Antibody Fv variants against a bacterial cupin domain-containing protein

The target is a bacterial cupin domain-containing protein: METKFYPQREMIFTKHPVFDNVKAAMFITSKEANMACVCLIEIAPGSETPIHKHEEQADSVFVVQGHGETYVNGSWQPIEPGDYLYIPVQGEHGTRNTGTEPLRLFVHHSPPLV

The starting Fv, numbered sequentially along each chain: VH: QVQLQESGPGLVKPSETLSLTCTVSGFSLRTSWLHWVRQAPGKGLEWLGVIYYRGKTNYNTPFTSRLTISVDTSKNQFSLKLSSVTAADTAVYYCARMADFVLKHWGQGTLVTVSS VL: EIVLTQSPDFQSVTPKEKVTITCRASQSVEIFLHWYQQKPDQSPKLLIKHATQLHSGIPSRFSGSGSGTDFTLTINSLEAEDAATYYCQQRFNQRITFGQGTKLEIK

The two are predicted to dock like this:
Amino acid sequence: METKFYPQREMIFTKHPVFDNVKAAMFITSKEANMACVCLIEIAPGSETPIHKHEEQADSVFVVQGHGETYVNGSWQPIEPGDYLYIPVQGEHGTRNTGTEPLRLFVHHSPPLV
Amino acid sequence: QVQLQESGPGLVKPSETLSLTCTVSGFSLRTSWLHWVRQAPGKGLEWLGVIYYRGKTNYNTPFTSRLTISVDTSKNQFSLKLSSVTAADTAVYYCARMADFVLKHWGQGTLVTVSS
Amino acid sequence: EIVLTQSPDFQSVTPKEKVTITCRASQSVEIFLHWYQQKPDQSPKLLIKHATQLHSGIPSRFSGSGSGTDFTLTINSLEAEDAATYYCQQRFNQRITFGQGTKLEIK
């Protein structure tokens, strides 16, 4: 397998298959790798991913852009660019965009969610 | 373990409202989306809609005017109401839990017959 | 609406044969296609998720392949308990559709 390179101007965001007003750019899925899947998620202002969990995956989440709140350990916490979350298997989580610009997250699931 | 059980009247008269309940256990309502799917006798699966526990819904287009899906978190119950039924609504009705974006857990199904 | 068309509609098969079922989507669903097994008088059971991922507890004789518009479910060395109807299902744009089903019967 060769190294995958995704220049920013060539990234393609498509509508998230589950969450309204959320877009995703998929970089790596289980089709390409068996260790992780990796994507960018973009949540529109005033929108959210509802609280959910993964039965088999841990999440690594890094805030790239925007401001909002994240549901961790039973409460909502503010987030801003540069913040990082590690969500263990079965960890409940969700993210709200409380700002006025797109909230962009770098997301890694291990093992692959998709 | 995750369990889903559909219940409701097996017979509904034409023009009335079909009303079903899905009682769930073994998972957090906060973290799951619940779907309703039906299957007419001898036919394939037809998706009706989905609800998140806080009441947000998305309905399949043919049913938007007749379908209401709701949740009662205090009872661990989801409900389906389909108004103005006809014989074409005769089917086995399933509730199914979506986890990790896939319909992982299905109830046993309950047959509803629409007949005079 | 994204239409899923399965082929064949019906197939009579002999145990230990390799069986291939196809699912064609009317537009790309990327990898967001799943396969279910439904035995007579039972509810559907998840087999394959996200085109290629074998669901936990499903025998390794089942496999899935494809992306975009063309998908395949393969059963290597069919067993008698595999007599069932098989459905593909997509959720690419937040709406679910199912294929019409493929019924397998054992000779």

All structures and effects on binding described here are computational predictions, and none has been measured.

1. Q: What does light-chain F32Y do to the starting design? A: Predicted binding is improved, and this variant becomes the baseline, the best design so far against which each trial is judged. Either ring rests against target P17 and V114, while light-chain Q94 loses a hydrogen bond to the target H16 backbone. These contacts do not explain the gain.

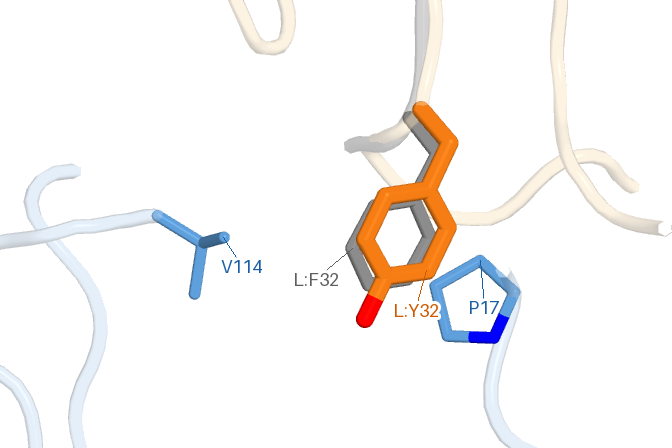
Light-chain F32Y beside target P17 and V114, with the old side chain gray, the new one orange and target residues blue. Each close-up shows one of several predicted models, with close polar atoms joined by dashes; some don't hold up in repeat predictions, and the text doesn't count them.

2. Q: How does light-chain Q94H fare? A: Predicted binding is essentially unchanged, so the baseline keeps glutamine. Histidine preserves the hydrogen bond to target D20, lies along target P17 through D20 and bonds to the backbone of target H16 and P17. It seems a workable polar substitute, although its extra contacts bring no advantage.

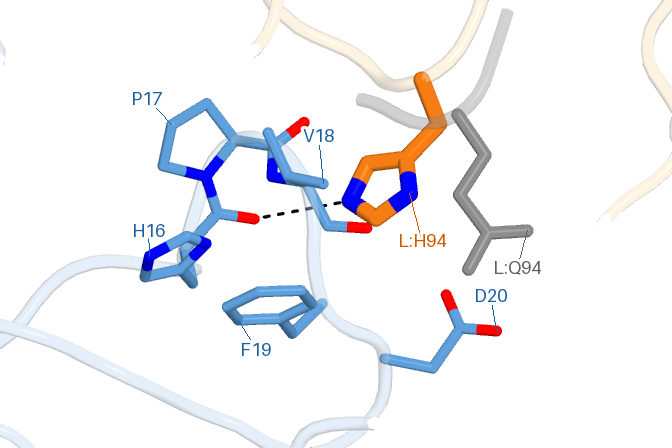
Light-chain Q94H beside target H16 through D20.

3. Q: What follows from heavy-chain W33P/D100E? A: The pair is disfavored by the calculation. Proline gives up the tryptophan's hydrophobic contact with target V18 and F19. The longer glutamate still reaches target E55 and L113 but lacks the aspartate's hydrogen bond to target H54. Either loss could be responsible.

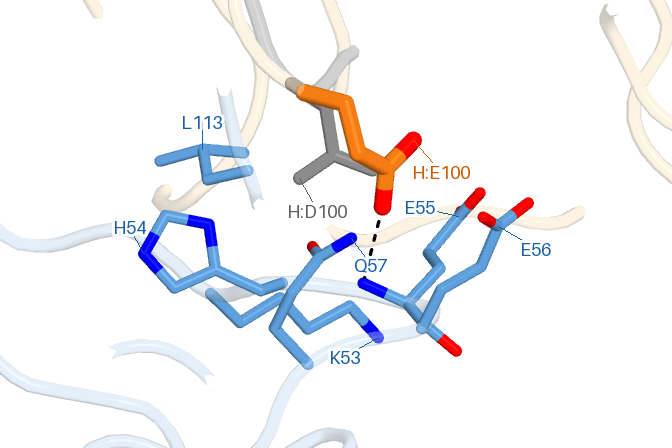
Heavy-chain D100E with target K53 through Q57 and L113.

4. Q: What about heavy-chain N58K with light-chain F92G? A: This is predicted to boost binding, and both substitutions join the baseline. Lysine forms a salt bridge with target D20 where asparagine had no lasting contact, and glycine removes a ring that only grazed target H16 and P17. Heavy-chain M98 also meets target V18, and light-chain E30 meets target T14. Neither substitution can be credited alone.

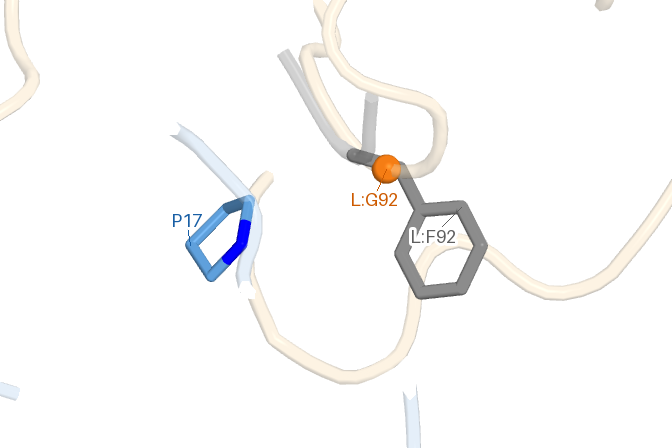
Light-chain F92G near target P17.

5. Q: How does heavy-chain K56H/D100L compare with the baseline? A: It is computed to be strongly unfavorable. The lysine had paired with target D20, and the aspartate had hydrogen-bonded to target H54 and the E55 backbone. Losing these polar partners may be the cause, but the variant cannot be placed reliably on the target.

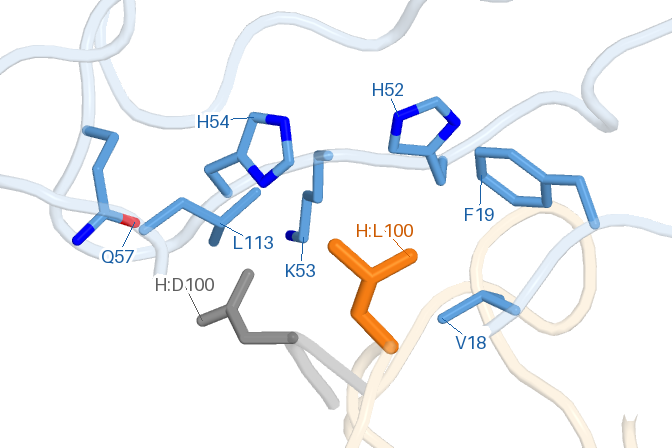
Heavy-chain D100L among target residues including H54, Q57 and L113.

6. Q: What is the effect of heavy-chain K56Y/M98I? A: Predicted binding is greatly reduced, and no dependable bound structure emerges. Tyrosine has no charge to sustain the salt bridge with target D20, and branched isoleucine may fit against target V18 less well than flexible methionine. Their effects cannot be separated.

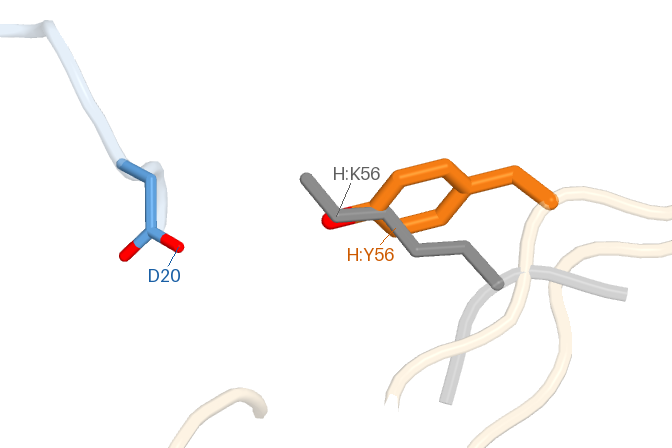
Heavy-chain K56Y near target D20.

7. Q: What happens with heavy-chain R97Q/F101L? A: Predicted binding is about the same, and the baseline stands. Glutamine drops the salt bridge to target E55, while leucine keeps the phenylalanine's contacts with target H16, V18 and L113 but misses F19. Heavy-chain D100 also loses hold of target H54 and L113. A smaller hydrophobic side chain appears adequate at heavy-chain 101, at least in this pairing.

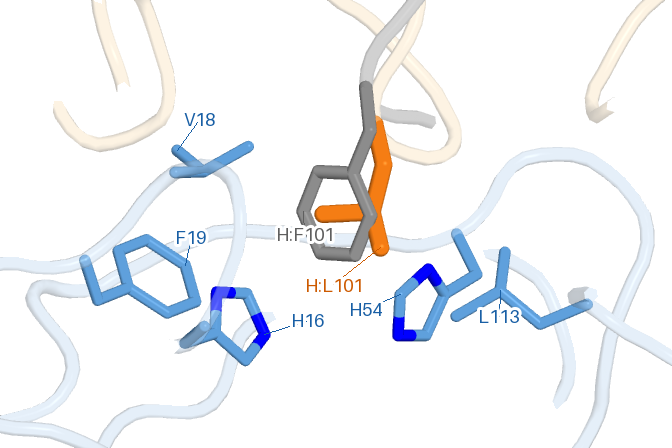
Heavy-chain F101L with target H16, V18, F19, H54 and L113.

8. Q: Where does light-chain E30R/Y32D rank? A: It is heavily disfavored by the calculation, with a placement too uncertain to show new contacts. Glutamate had hydrogen-bonded to target T14, and tyrosine had covered target P17 and V114. A small, charged aspartate probably suits that nonpolar patch poorly, though the charge reversal at light-chain 30 may contribute.

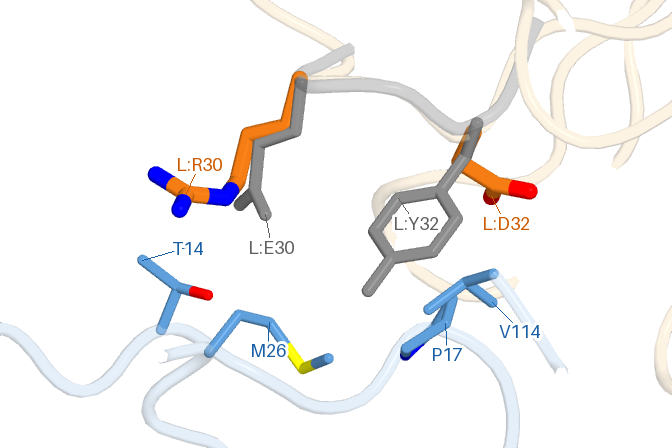
Light-chain E30R/Y32D with target T14, P17, M26 and V114.

9. Q: What does light-chain Q94G do? A: It is predicted to diminish binding. In this baseline, glutamine hydrogen-bonds to the backbone of target H16 and F19 and leans on target P17 and V18, whereas glycine only brushes P17. Since histidine was tolerated, a polar side chain able to reach this loop's backbone seems useful.

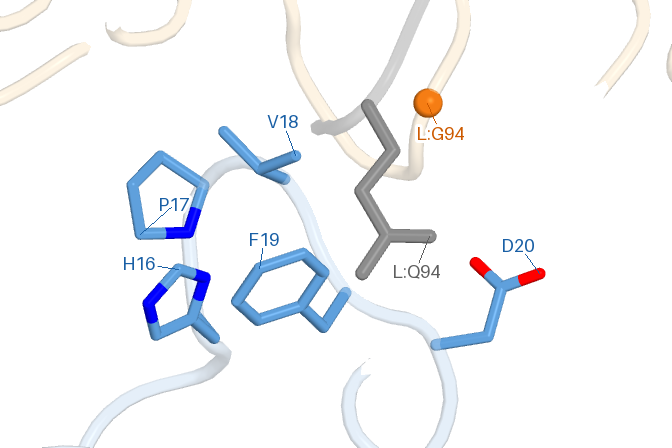
Light-chain Q94G alongside target H16 through D20.

10. Q: How does heavy-chain S28A fare with light-chain Q94F? A: The combination is computed to be unfavorable. Alanine, like serine, hardly reaches target E92. Phenylalanine sits against target V18, F19 and D20 but cannot supply the glutamine's hydrogen bonds, which is the likelier cause, though this trial does not isolate it.

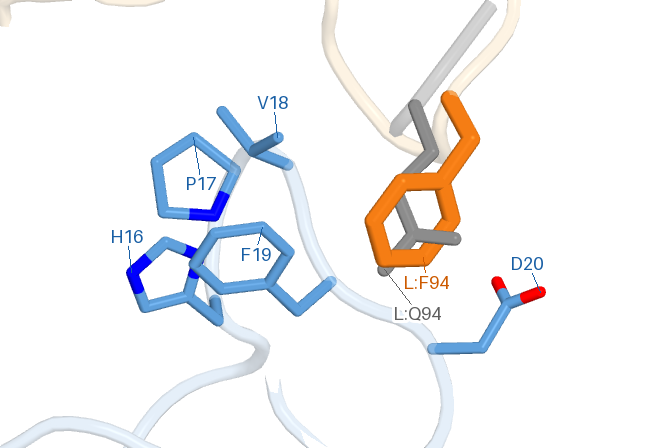
Light-chain Q94F next to target H16 through D20.

11. Q: And heavy-chain R30A with light-chain Q94S? A: Predicted binding is reduced. Alanine removes a salt bridge to target E92, and the short serine bonds to target D20 instead of the loop's backbone. Heavy-chain K56 also parts from target D20, and heavy-chain D100 from target H54, so the cost may be spread across the interface.

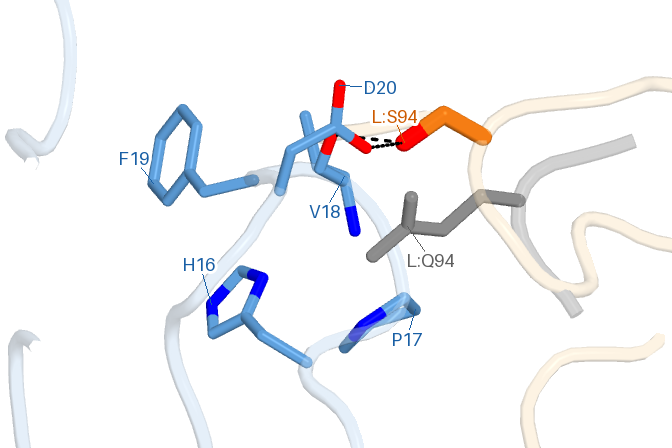
Light-chain Q94S with target H16 through D20.

12. Q: What comes of heavy-chain F101G with light-chain Y32Q? A: They are predicted to diminish binding sharply. Phenylalanine had spanned target H16, V18, F19 and L113, but glycine merely skims V18. Glutamine keeps the tyrosine's contact with target P17 and loses V114, while heavy-chain W33 leaves target V18 and F19. Removing both rings probably strips away much of the hydrophobic core of the interface.

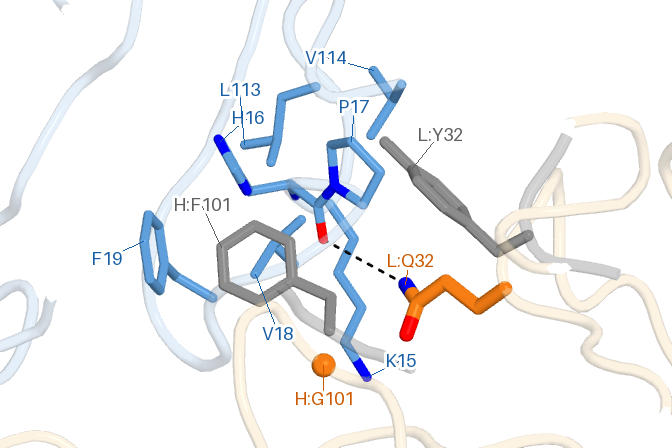
Heavy-chain F101G and light-chain Y32Q with target K15 through F19, L113 and V114.

13. Q: What is the effect of heavy-chain S28R/R97Y? A: The pair is strongly favored by the calculation and enters the baseline. Neither new side chain holds a stable target contact: the serine's faint touch on target E92 and the old arginine's salt bridge to target E55 both disappear. Elsewhere, heavy-chain T31 gains a hydrogen bond to the target I51 backbone, and heavy-chain Y52 engages target D20 as heavy-chain K58 releases it. The benefit may be indirect, through a resettling of the heavy-chain loops.

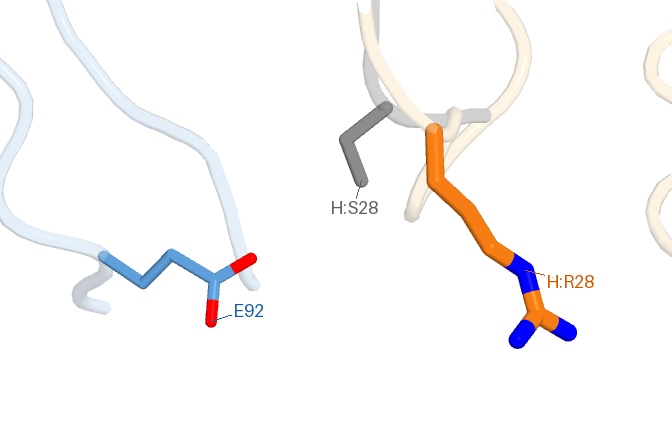
Heavy-chain S28R near target E92.

14. Q: How does heavy-chain Y53H/K104R compare? A: Predicted binding is much reduced. Histidine stays against target P50 but hydrogen-bonds to target E48 instead of the D20 backbone. Arginine keeps the lysine's salt bridges to target E55 and E56. Heavy-chain T31 and Y52 lose their hydrogen bonds to target I51 and D20, suggesting that even conservative substitutions can disturb this arrangement.

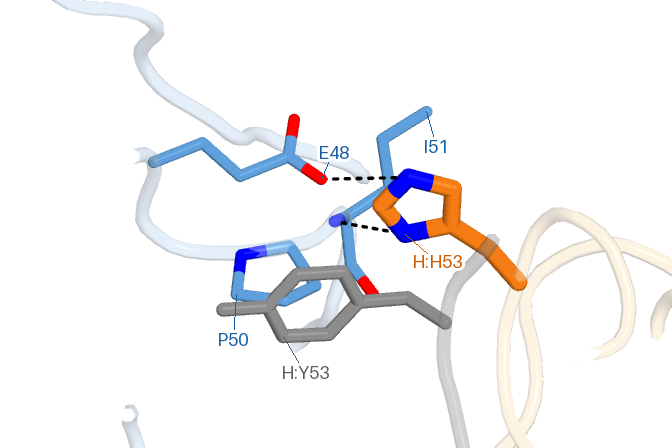
Heavy-chain Y53H with target E48, P50 and I51, the old binder overlaid on the new pose.

15. Q: What does heavy-chain Y52T do? A: It is computed to be highly unfavorable. Tyrosine lay against target D20 and hydrogen-bonded to it, whereas threonine makes no persistent contact. Neighboring heavy-chain Y53 also loses target D20 and P50, so the long aromatic side chain may both reach the target and support its own loop.

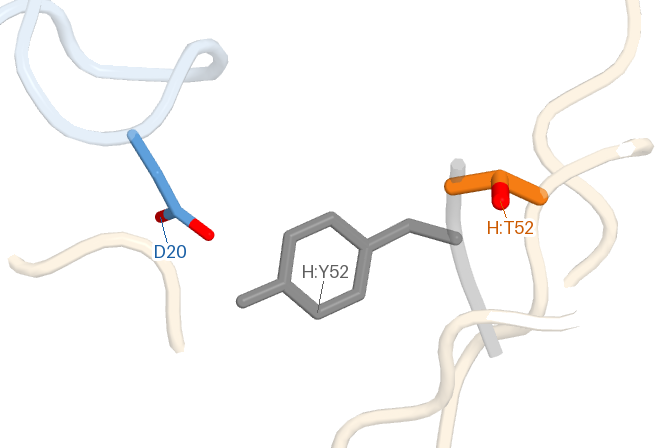
Heavy-chain Y52T near target D20.

16. Q: What happens with heavy-chain F101P? A: The substitution is disfavored by the calculation. Proline retains contact with target V18 and L113 but not H16, F19 or H54. It probably fills this space less fully than phenylalanine or leucine, and its rigid backbone may alter the loop.

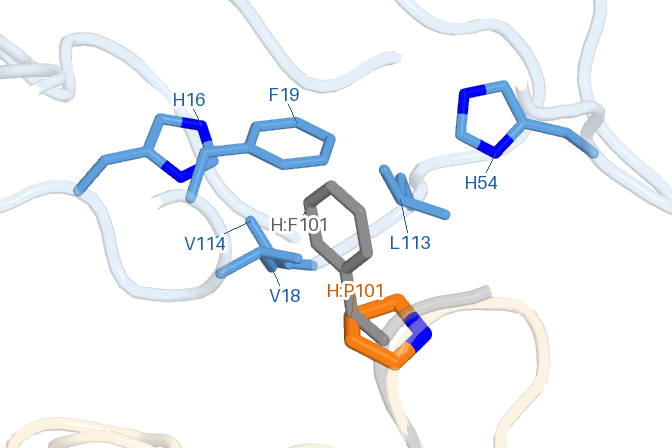
Heavy-chain F101P with target H16, V18, F19, H54, L113 and V114.

17. Q: What about heavy-chain D100S with light-chain H50I? A: Together they are predicted to diminish binding greatly. Serine trades the aspartate's hydrogen bonds to target H54 and the E55 and E56 backbone for a bond to target Q57. Isoleucine still touches target V114 but cannot make the histidine's hydrogen bond to the target L113 backbone. Both polar losses may matter.

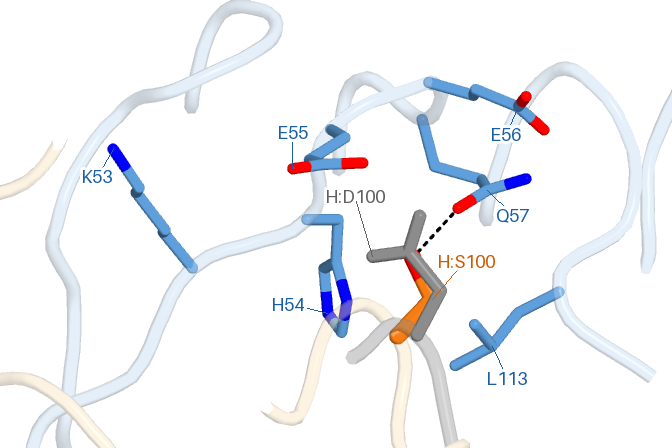
Heavy-chain D100S with target K53 through Q57 and L113.

18. Q: How does heavy-chain K56G fare? A: It is strongly disfavored by the calculation. The salt bridge to target D20 vanishes, and heavy-chain Y52 and Y53 lose their hydrogen bonds to that residue too. The lysine's charge appears to anchor this cluster, consistent with trials 5 and 6, which also removed it.

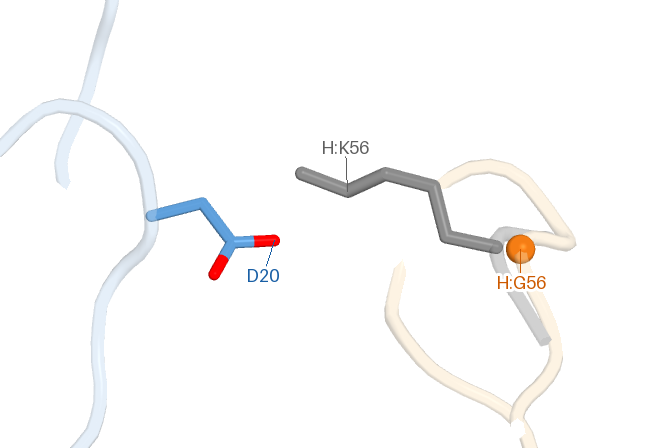
Heavy-chain K56G near target D20.

The best design overall comes from trial 13, with predicted binding greatly improved over the start. It carries heavy-chain S28R/N58K/R97Y and light-chain F32Y/F92G: VH: QVQLQESGPGLVKPSETLSLTCTVSGFRLRTSWLHWVRQAPGKGLEWLGVIYYRGKTKYNTPFTSRLTISVDTSKNQFSLKLSSVTAADTAVYYCAYMADFVLKHWGQGTLVTVSS VL: EIVLTQSPDFQSVTPKEKVTITCRASQSVEIYLHWYQQKPDQSPKLLIKHATQLHSGIPSRFSGSGSGTDFTLTINSLEAEDAATYYCQQRGNQRITFGQGTKLEIK

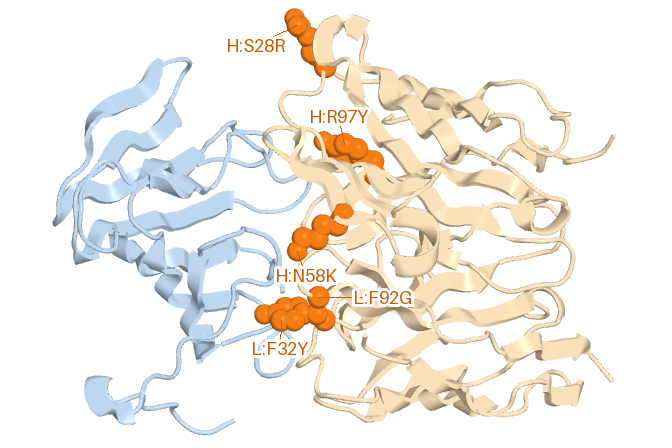
The whole final complex, with the target pale blue, the binder pale orange and side chains that differ from the start as orange spheres.

At target D20, the predictions favor a positive charge and a hydrogen-bonding aromatic ring, supplied by heavy-chain K56 and Y52, with Y53 alongside. Over target P17, V18, F19, L113 and V114, they favor bulky, largely nonpolar side chains: phenylalanine or perhaps leucine at heavy-chain 101, tyrosine at light-chain 32 and probably tryptophan at heavy-chain 33. At light-chain 94, they favor glutamine or histidine, which can bond to the target backbone.

Paired substitutions give less direct support for keeping heavy-chain D100 and light-chain H50 as hydrogen-bond partners. Heavy-chain S28R/R97Y is favored as a pair, as is heavy-chain N58K with light-chain F92G. The predictions argue against shortening the side chains that hold target D20, placing glycine or proline at heavy-chain 101, and trading the rings over the nonpolar patch for smaller polar groups.